The target is an NAD(P)-binding domain-containing protein from Hymenobacter, and the sequence used here may be just one domain of it. Its site is a largely hydrophobic strand flanked by helices and loops, offering backbone groups for hydrogen bonding and nonpolar side chains for packing.

Target sequence: MKIGIIGTGPVGGSLAKNLAALGHQVKVTNTRQPTELARKAQELGASPATLPDVVQDVDLVFIAVPFKVLAEFPKDLFRSLPPR

Starting nanobody (VHH): QVQLQESGGGLVQAGDSLRLSCAASGRILSIILMGWFRQAPGKEREFVAASGRETYYADSVKGRFTISRNNAKNTVYLQMNSLKPEDTAVYYCVALQRLPTGDEDTALFVIYWGQGTQVTVSS

The two are predicted to dock like this:
């Protein structure tokens, strides 16, 4: 499957690593600097992506974020998701 | 896991009302937001309305559409009044389910989409 993951903390990172190890195509993003994201994605066996790109052409999206940021989740993210 | 079933679409005339429903079923743990997107022919999918901690509407539907939920039935409704031809689209239900984690400071969610229901508004 093609999987997008928003958040590369302990939960999101573990999920990305496990799904990539099972042979899924995993894209990850966070709000960090792009160079840190690329290195972390490589460690997880995943591909780095921007927030809009992480939800493009994927079968499933997971969101793993600190509770305090959930209410500020951008509406435009949902506009980019394909119907599945 | 979770399946979303939309209903209530159809063909109506400008000025009419319709009410869309979307029921979630399957492995339901904690649905924290349900909402609606729409996609007109030749256009990108756009946000319409969502009901979660708060209620949100796209500017193009404010005052005409009302979203509501029945949490006991895991069902969201979209009351669409004063319909215009520009509202013609496939309407998709969306749900955000929270999944358990071992980390109490981290929220994990998955997004589910419905198959869509056609709304056609003729002049």
């Amino acid at each position: 499957m093609k999987i997008g993951i928003i958040g590369t903390g302990p939960v999101g990172g573990s999920l990305a690593k496990n799904l990539a190890a099972l042979g899924h195509q995993v894209k990850v993003t966070n709000t960090r600097q792009p160079t840190e994201l690329a290195r972390k994605a490589q460690e997880l066996g995943a591909s780095p992506a921007t927030l809009p790109d992480v939800v493009q052409d994927v079968d499933l999206v997971f969101i793993a974020v600190p509770f305090k940021v959930l209410a500020e989740f951008p509406k435009d993210l949902f506009r980019s998701l394909p119907p599945r | 896991q979770v399946q979303l079933q939309e209903s209530g679409g159809g063909l109506v005339q400008a000025g009419d009302s319709l009410r869309l429903s979307c029921a979630a079923s399957g492995r339901i743990l904690s649905i924290i937001l349900m909402g609606w997107f729409r996609q007109a022919p030749g256009k990108e999918r756009e946000f319409v309305a969502a009901s979660g901690r708060e209620t949100y509407y796209a500017d193009s539907v404010k005052g005409r559409f009302t979203i509501s939920r029945n949490n006991a039935k895991n069902t969201v409704y979209l009351q669409m009044n004063s319909l215009k031809p520009e509202d013609t689209a496939v309407y998709y239900c969306v749900a955000l389910q929270r999944l358990p984690t071992g980390d109490e400071d981290t929220a994990l969610f998955v997004i589910y989409w419905g198959q869509g229901t056609q709304v056609t508004v003729s002049s």

Residues are numbered sequentially along each chain, and they belong to the nanobody unless marked as the target's. All structures and binding effects here come from model predictions, so experiments could tell a different story.

At the start, CDR3 lies along the target strand. D105, A107, F109 and I111 form backbone hydrogen bonds with target F67, V65, I63 and V61, respectively. Between these rungs, T106, L108 and V110 together cover target V11, F62 and A64. This design is the first running best.

Round 1 combines L99W and D105F in CDR3, and the design ranks worse. In the running best, L99 rests against target F62 and D105 pairs with the backbone of target F67. The variant cannot be placed reliably on the target. Added aromatic bulk may fit poorly, but neither change is tested alone.

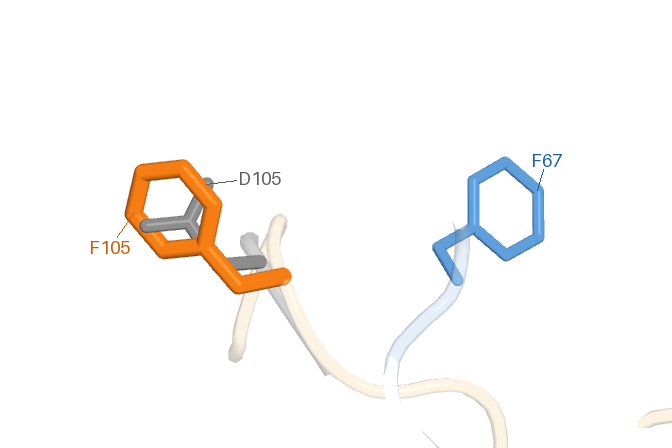
D105F beside target F67, with the old side chain in gray, the new one in orange and the target in blue. The close-ups each come from a single predicted structure, whose polar contacts are dashed; the text follows the consensus of the predictions, so the two can differ.

Round 2 makes T106I and F109V, a pair predicted to be neutral. I106 keeps threonine's contacts with target V11 and A64 and adds target V65 and P66. V109 retains the backbone bond but loses the ring's packing against target I63 and L70, and Y56 leaves target K75. Gains and losses may cancel, and the running best stays.

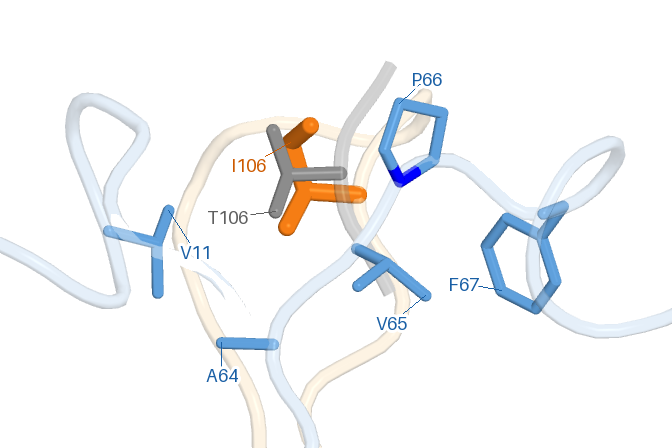
T106I with target V11, A64, V65, P66 and F67.

In round 3, L96M and L99W give a poorer predicted binder. L96, near the base of CDR3, only grazes target I63, while L99 meets target F62. No dependable pose shows what their replacements do. L99W also appears in round 1, which casts suspicion on tryptophan here without isolating it.

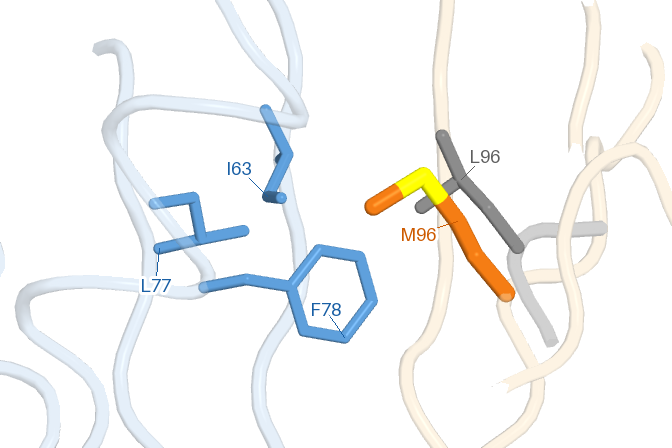
L96M near target I63, L77 and F78.

With R98H and F109D, round 4 ranks far worse. R98 had lain against target F67, and F109 against target I63 and L70; the variant's placement is uncertain. A likely cost is bringing a carboxylate into a nonpolar patch, where it would shed water without gaining a partner, although R98H may contribute.

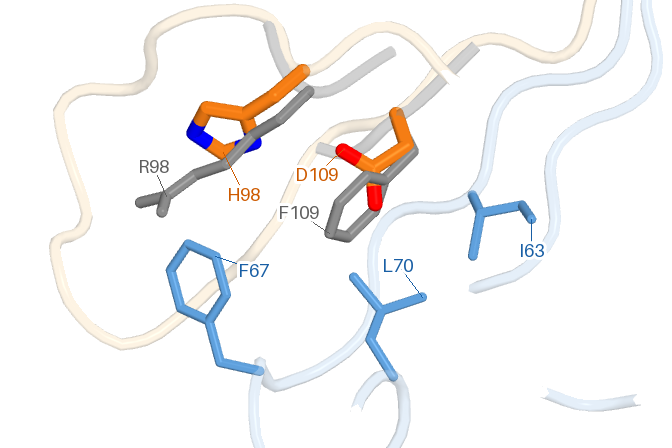
F109D and R98H with target I63, F67 and L70.

Round 5 introduces E104P and I111L, together predicted to be beneficial. Position 104 only brushes target F67 before and after. L111 keeps the backbone bond and packing with target V61 but gives up target I63 and L81. Elsewhere, F37, A50 and Y56 gain target L81, F78 and P74, respectively, while T101 loses target V11. Proline may steady the loop, or leucine may let the nanobody's body settle closer. Both changes enter the running best.

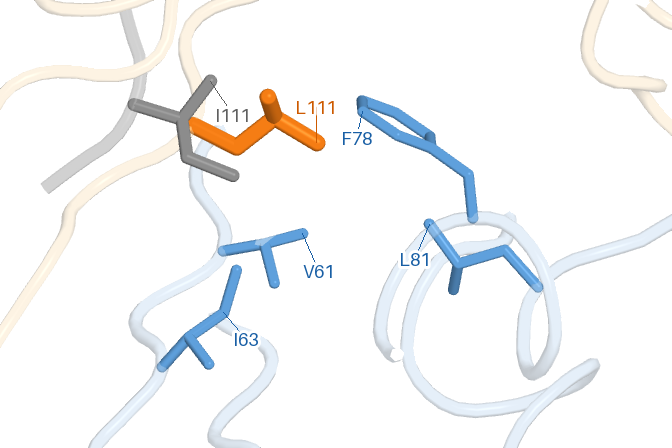
I111L among target V61, I63, F78 and L81.

Round 6 tries D105E and L111P, and the result is a far poorer predicted binder. E105 preserves the backbone bond to target F67. P111 touches target V61, I63 and L81, but the hydrogen bond to target V61 disappears and the pose shifts. Proline has no amide hydrogen to donate, so broken strand pairing is a plausible cause, despite the extra packing.

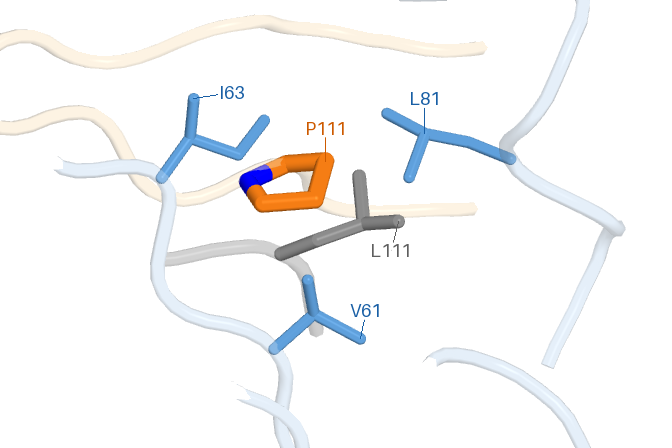
L111P with target V61, I63 and L81.

The round 7 changes, E54Y, A107S and L108I, are predicted to be strongly deleterious. E54 in CDR2 had no stable contact, whereas A107 sat against target F67 and L70, and L108 against target V11, F62 and A64. No reliable complex emerges. A hydroxyl at 107 or altered branching at 108 could disturb this nonpolar fit, but the effects cannot be separated.

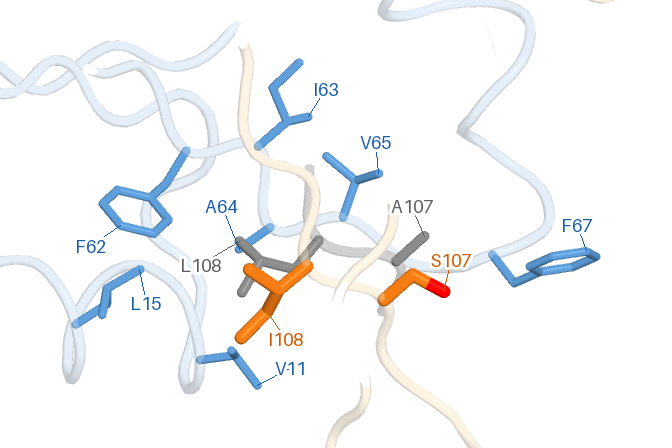
L108I and A107S with target V11, L15, F62, A64 and F67.

Round 8 brings D103G, A107D and L111Q, and ranks far worse. The original residues all touched nonpolar groups: target V11 for D103, target F67 and L70 for A107, and target V61 for L111. The new contacts are unresolved, though charge at 107 and a polar amide at 111 seem ill matched to that surface.

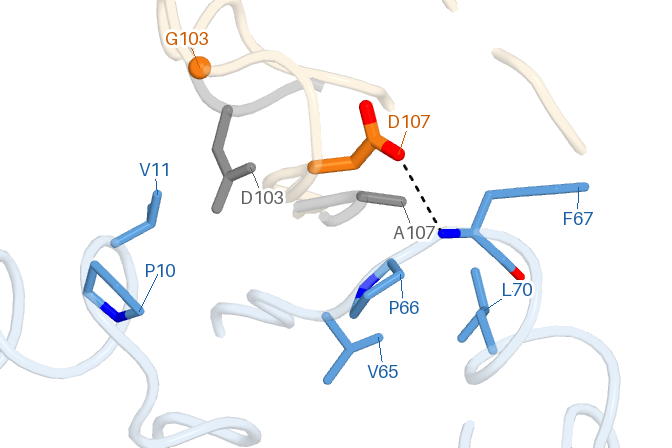
A107D and D103G with target P10, V11, V65, F67 and L70.

Y56W and T106D make round 9 a much poorer predicted binder. Y56 in CDR2 had covered target P74, K75 and F78, and T106 had met target V11 and A64. With no trustworthy pose, the cause remains open: tryptophan may crowd its patch, or the short aspartate may hold its charge too near nonpolar groups.

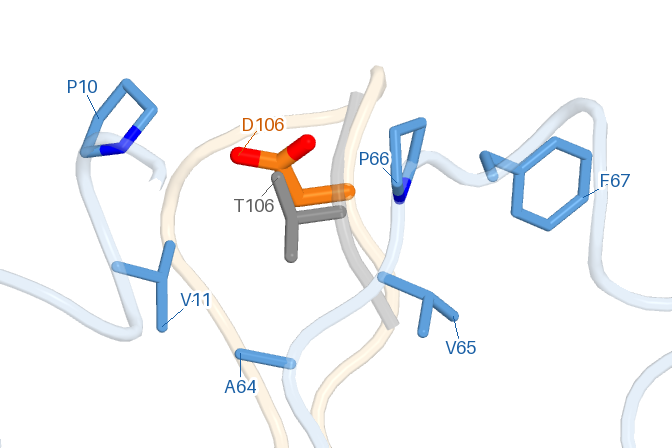
T106D near target P10, V11, A64, V65 and P66.

Round 10 combines D103L, P104M and A107M, which are predicted to be deleterious. L103 has only a glancing contact with target V11, and M104 loses proline's faint contact with target F67. M107 keeps alanine's backbone bond and reaches no new partners. Elsewhere, R98 leaves target F67, while contacts form with target Q56 and L15. Larger nonpolar side chains do not appear sufficient in themselves.

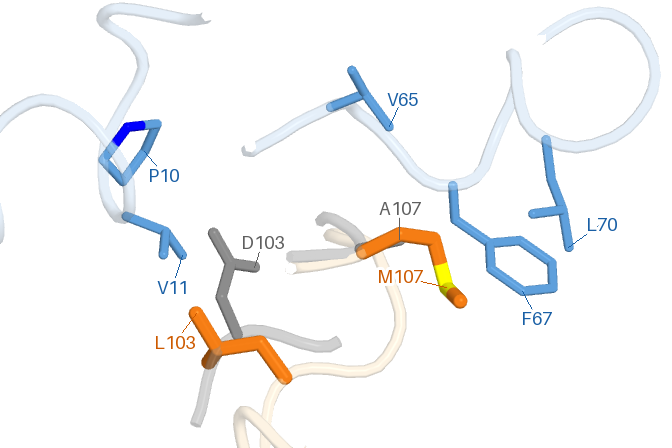
A107M and D103L with target P10, V11, V65, F67 and L70.

With D103H and T106W, round 11 yields a better predicted binder. H103 adds target P10 to the existing contact with target V11. W106 keeps target V11 and A64 and spreads over target G9, P10, V65 and P66, bridging the strand and the start of a helix. L108 also reaches target L15 and T101 regains target V11, though Y56 and R98 lose contacts. Broader coverage may explain the gain, and both changes are carried forward.

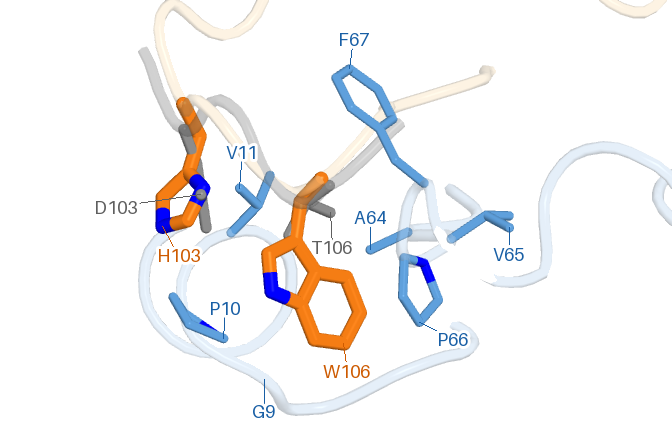
T106W and D103H with target G9, P10, V11, A64, V65 and P66.

Round 12 makes L96F and F109Y, and ranks far worse. F96 extends leucine's contact with target F73 to target I63 and F78. Y109 keeps its backbone bond and target L70, but trades packing against target V65 and F73 for target I63. These contacts do not account for so large a drop; crowded rings or a buried hydroxyl are possibilities.

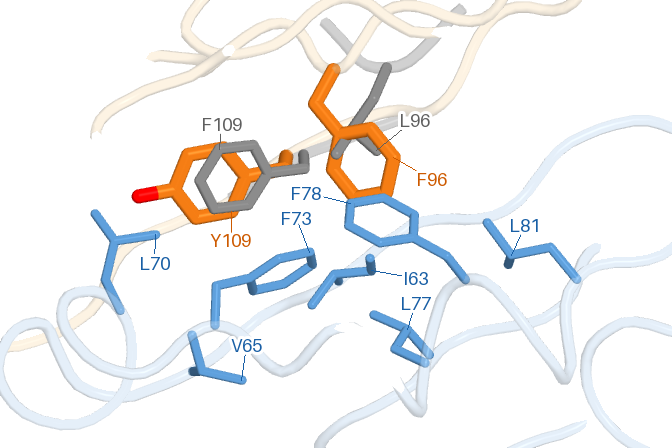
F109Y and L96F among target I63, V65, L70, F73 and F78.

In round 13, L96Y and H103F are predicted to be deleterious. Y96 exchanges target F73 for target I63 and F78, while F103 meets target P10 and V11 just as histidine did. The pose shifts, taking F47 off target F78 and L108 off target L15. Read with round 12, this suggests that a ring at 96 fits less comfortably than leucine.

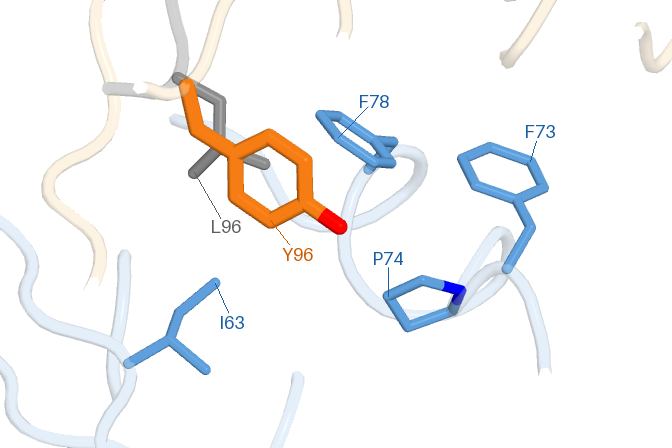
L96Y with target I63, F73, P74 and F78.

Round 14 introduces Q97L, T101N and W106E, and ranks better. Position 97 has no lasting target contact either way, and N101 loosens the contact with target V11. E106 covers less than tryptophan but still lies against target V11, V65 and P66, and it adds a hydrogen bond to the backbone of target V11. Exposed amides at the start of a helix suit a carboxylate, and glutamate may reach where the aspartate of round 9 could not. Framework E44 also meets target Q56 and R84, while nearing the like charge of target D53. All three changes join the running best, their separate contributions unknown.

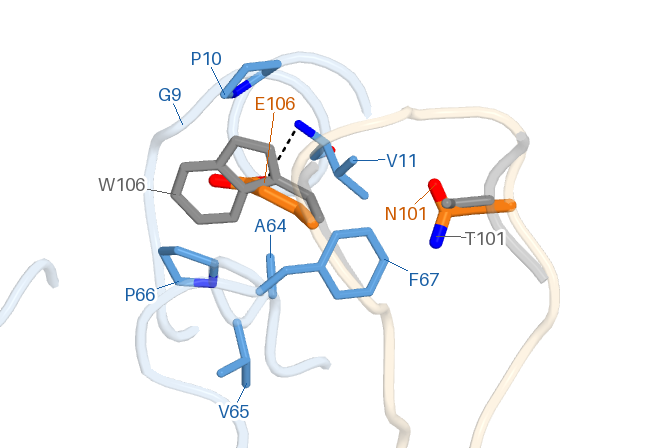
W106E and T101N with target G9, P10, V11, V65 and P66.

Round 15 restores two starting residues through H103D and P104E, giving a far poorer predicted binder. D103 keeps target V11 but loses target P10, E104 skims target F67 as proline did, and E44 withdraws from the target. The local differences are modest for such an effect. An unbroken acidic run from 103 to 106 may repel itself, and the loop may miss proline's rigidity.

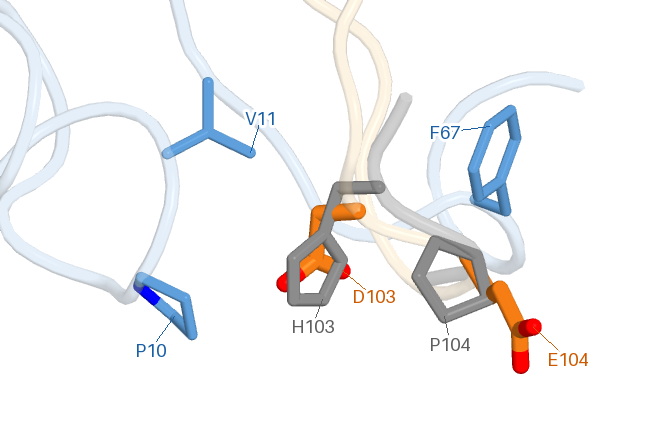
H103D and P104E beside target P10, V11 and F67.

L108D and Y112F, the changes of round 16, are predicted to be strongly deleterious. L108 had nestled among target V11, L15, F62 and A64, and Y112 had touched target L60. The variant has no convincing placement. Charge in the hydrophobic pocket seems the likelier cause, though the loss of tyrosine's hydroxyl is not tested separately.

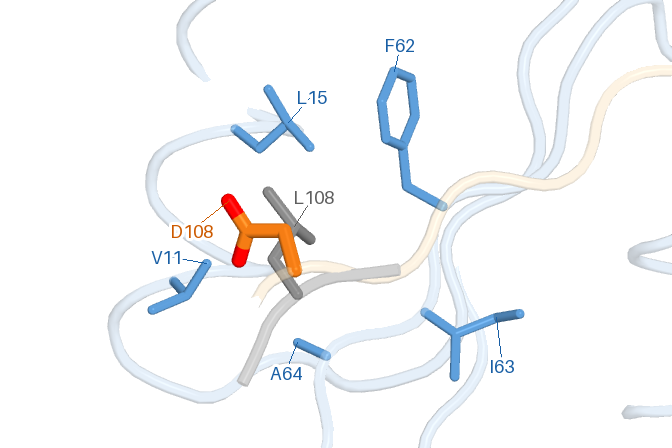
L108D, laid onto the earlier design's pose, with target V11, L15, F62, I63 and A64.

Round 17 pairs I32V with D105G and ranks worse. Position 32 in CDR1 makes no persistent contact in either form, and G105 keeps the backbone bond to target F67. Farther away, L33 gains target P74, while E44 loses its salt bridge with target R84 and moves away from target D53. Glycine may loosen the paired segment, but the local contacts offer no clear explanation. Neither change is kept.

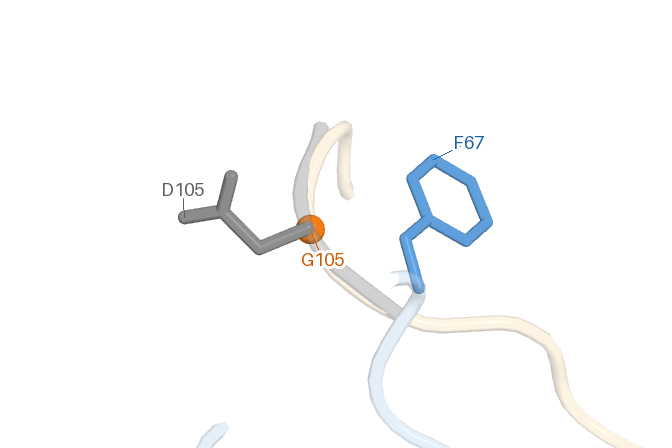
D105G beside target F67.

The overall best is the round 14 design, a far better predicted binder than the start, with a confidently modelled interface. It carries Q97L, T101N, D103H, E104P, T106E and I111L.

Final sequence: QVQLQESGGGLVQAGDSLRLSCAASGRILSIILMGWFRQAPGKEREFVAASGRETYYADSVKGRFTISRNNAKNTVYLQMNSLKPEDTAVYYCVALLRLPNGHPDEALFVLYWGQGTQVTVSS

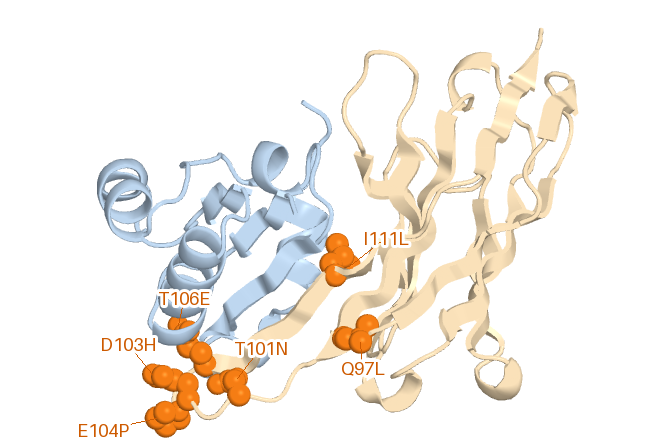
The whole final complex, with the target in pale blue, the nanobody in pale orange and side chains that differ from the start as orange spheres.

For this target, the predictions favor a CDR3 that pairs with the target strand through the backbone at 105, 107, 109 and 111. Along it they favor well-fitted nonpolar side chains: alanine at 107, leucine at 108 between target helix and strand, phenylalanine at 109 against target L70 and F73, and leucine at 111. L99 and V110 cover target F62, and L33, F37, F47 and A50 gather around target F78. Near target P10 and V11, the preferred combination is histidine at 103, proline at 104, aspartate at 105 and a glutamate at 106 that reaches the target backbone.

The predictions disfavor proline at 111, aspartate at 107 to 109, aromatic bulk at 96 or 99, and a continuous acidic run from 103 to 106. Because every round alters several residues, these preferences are firmer for the combinations than for any single change.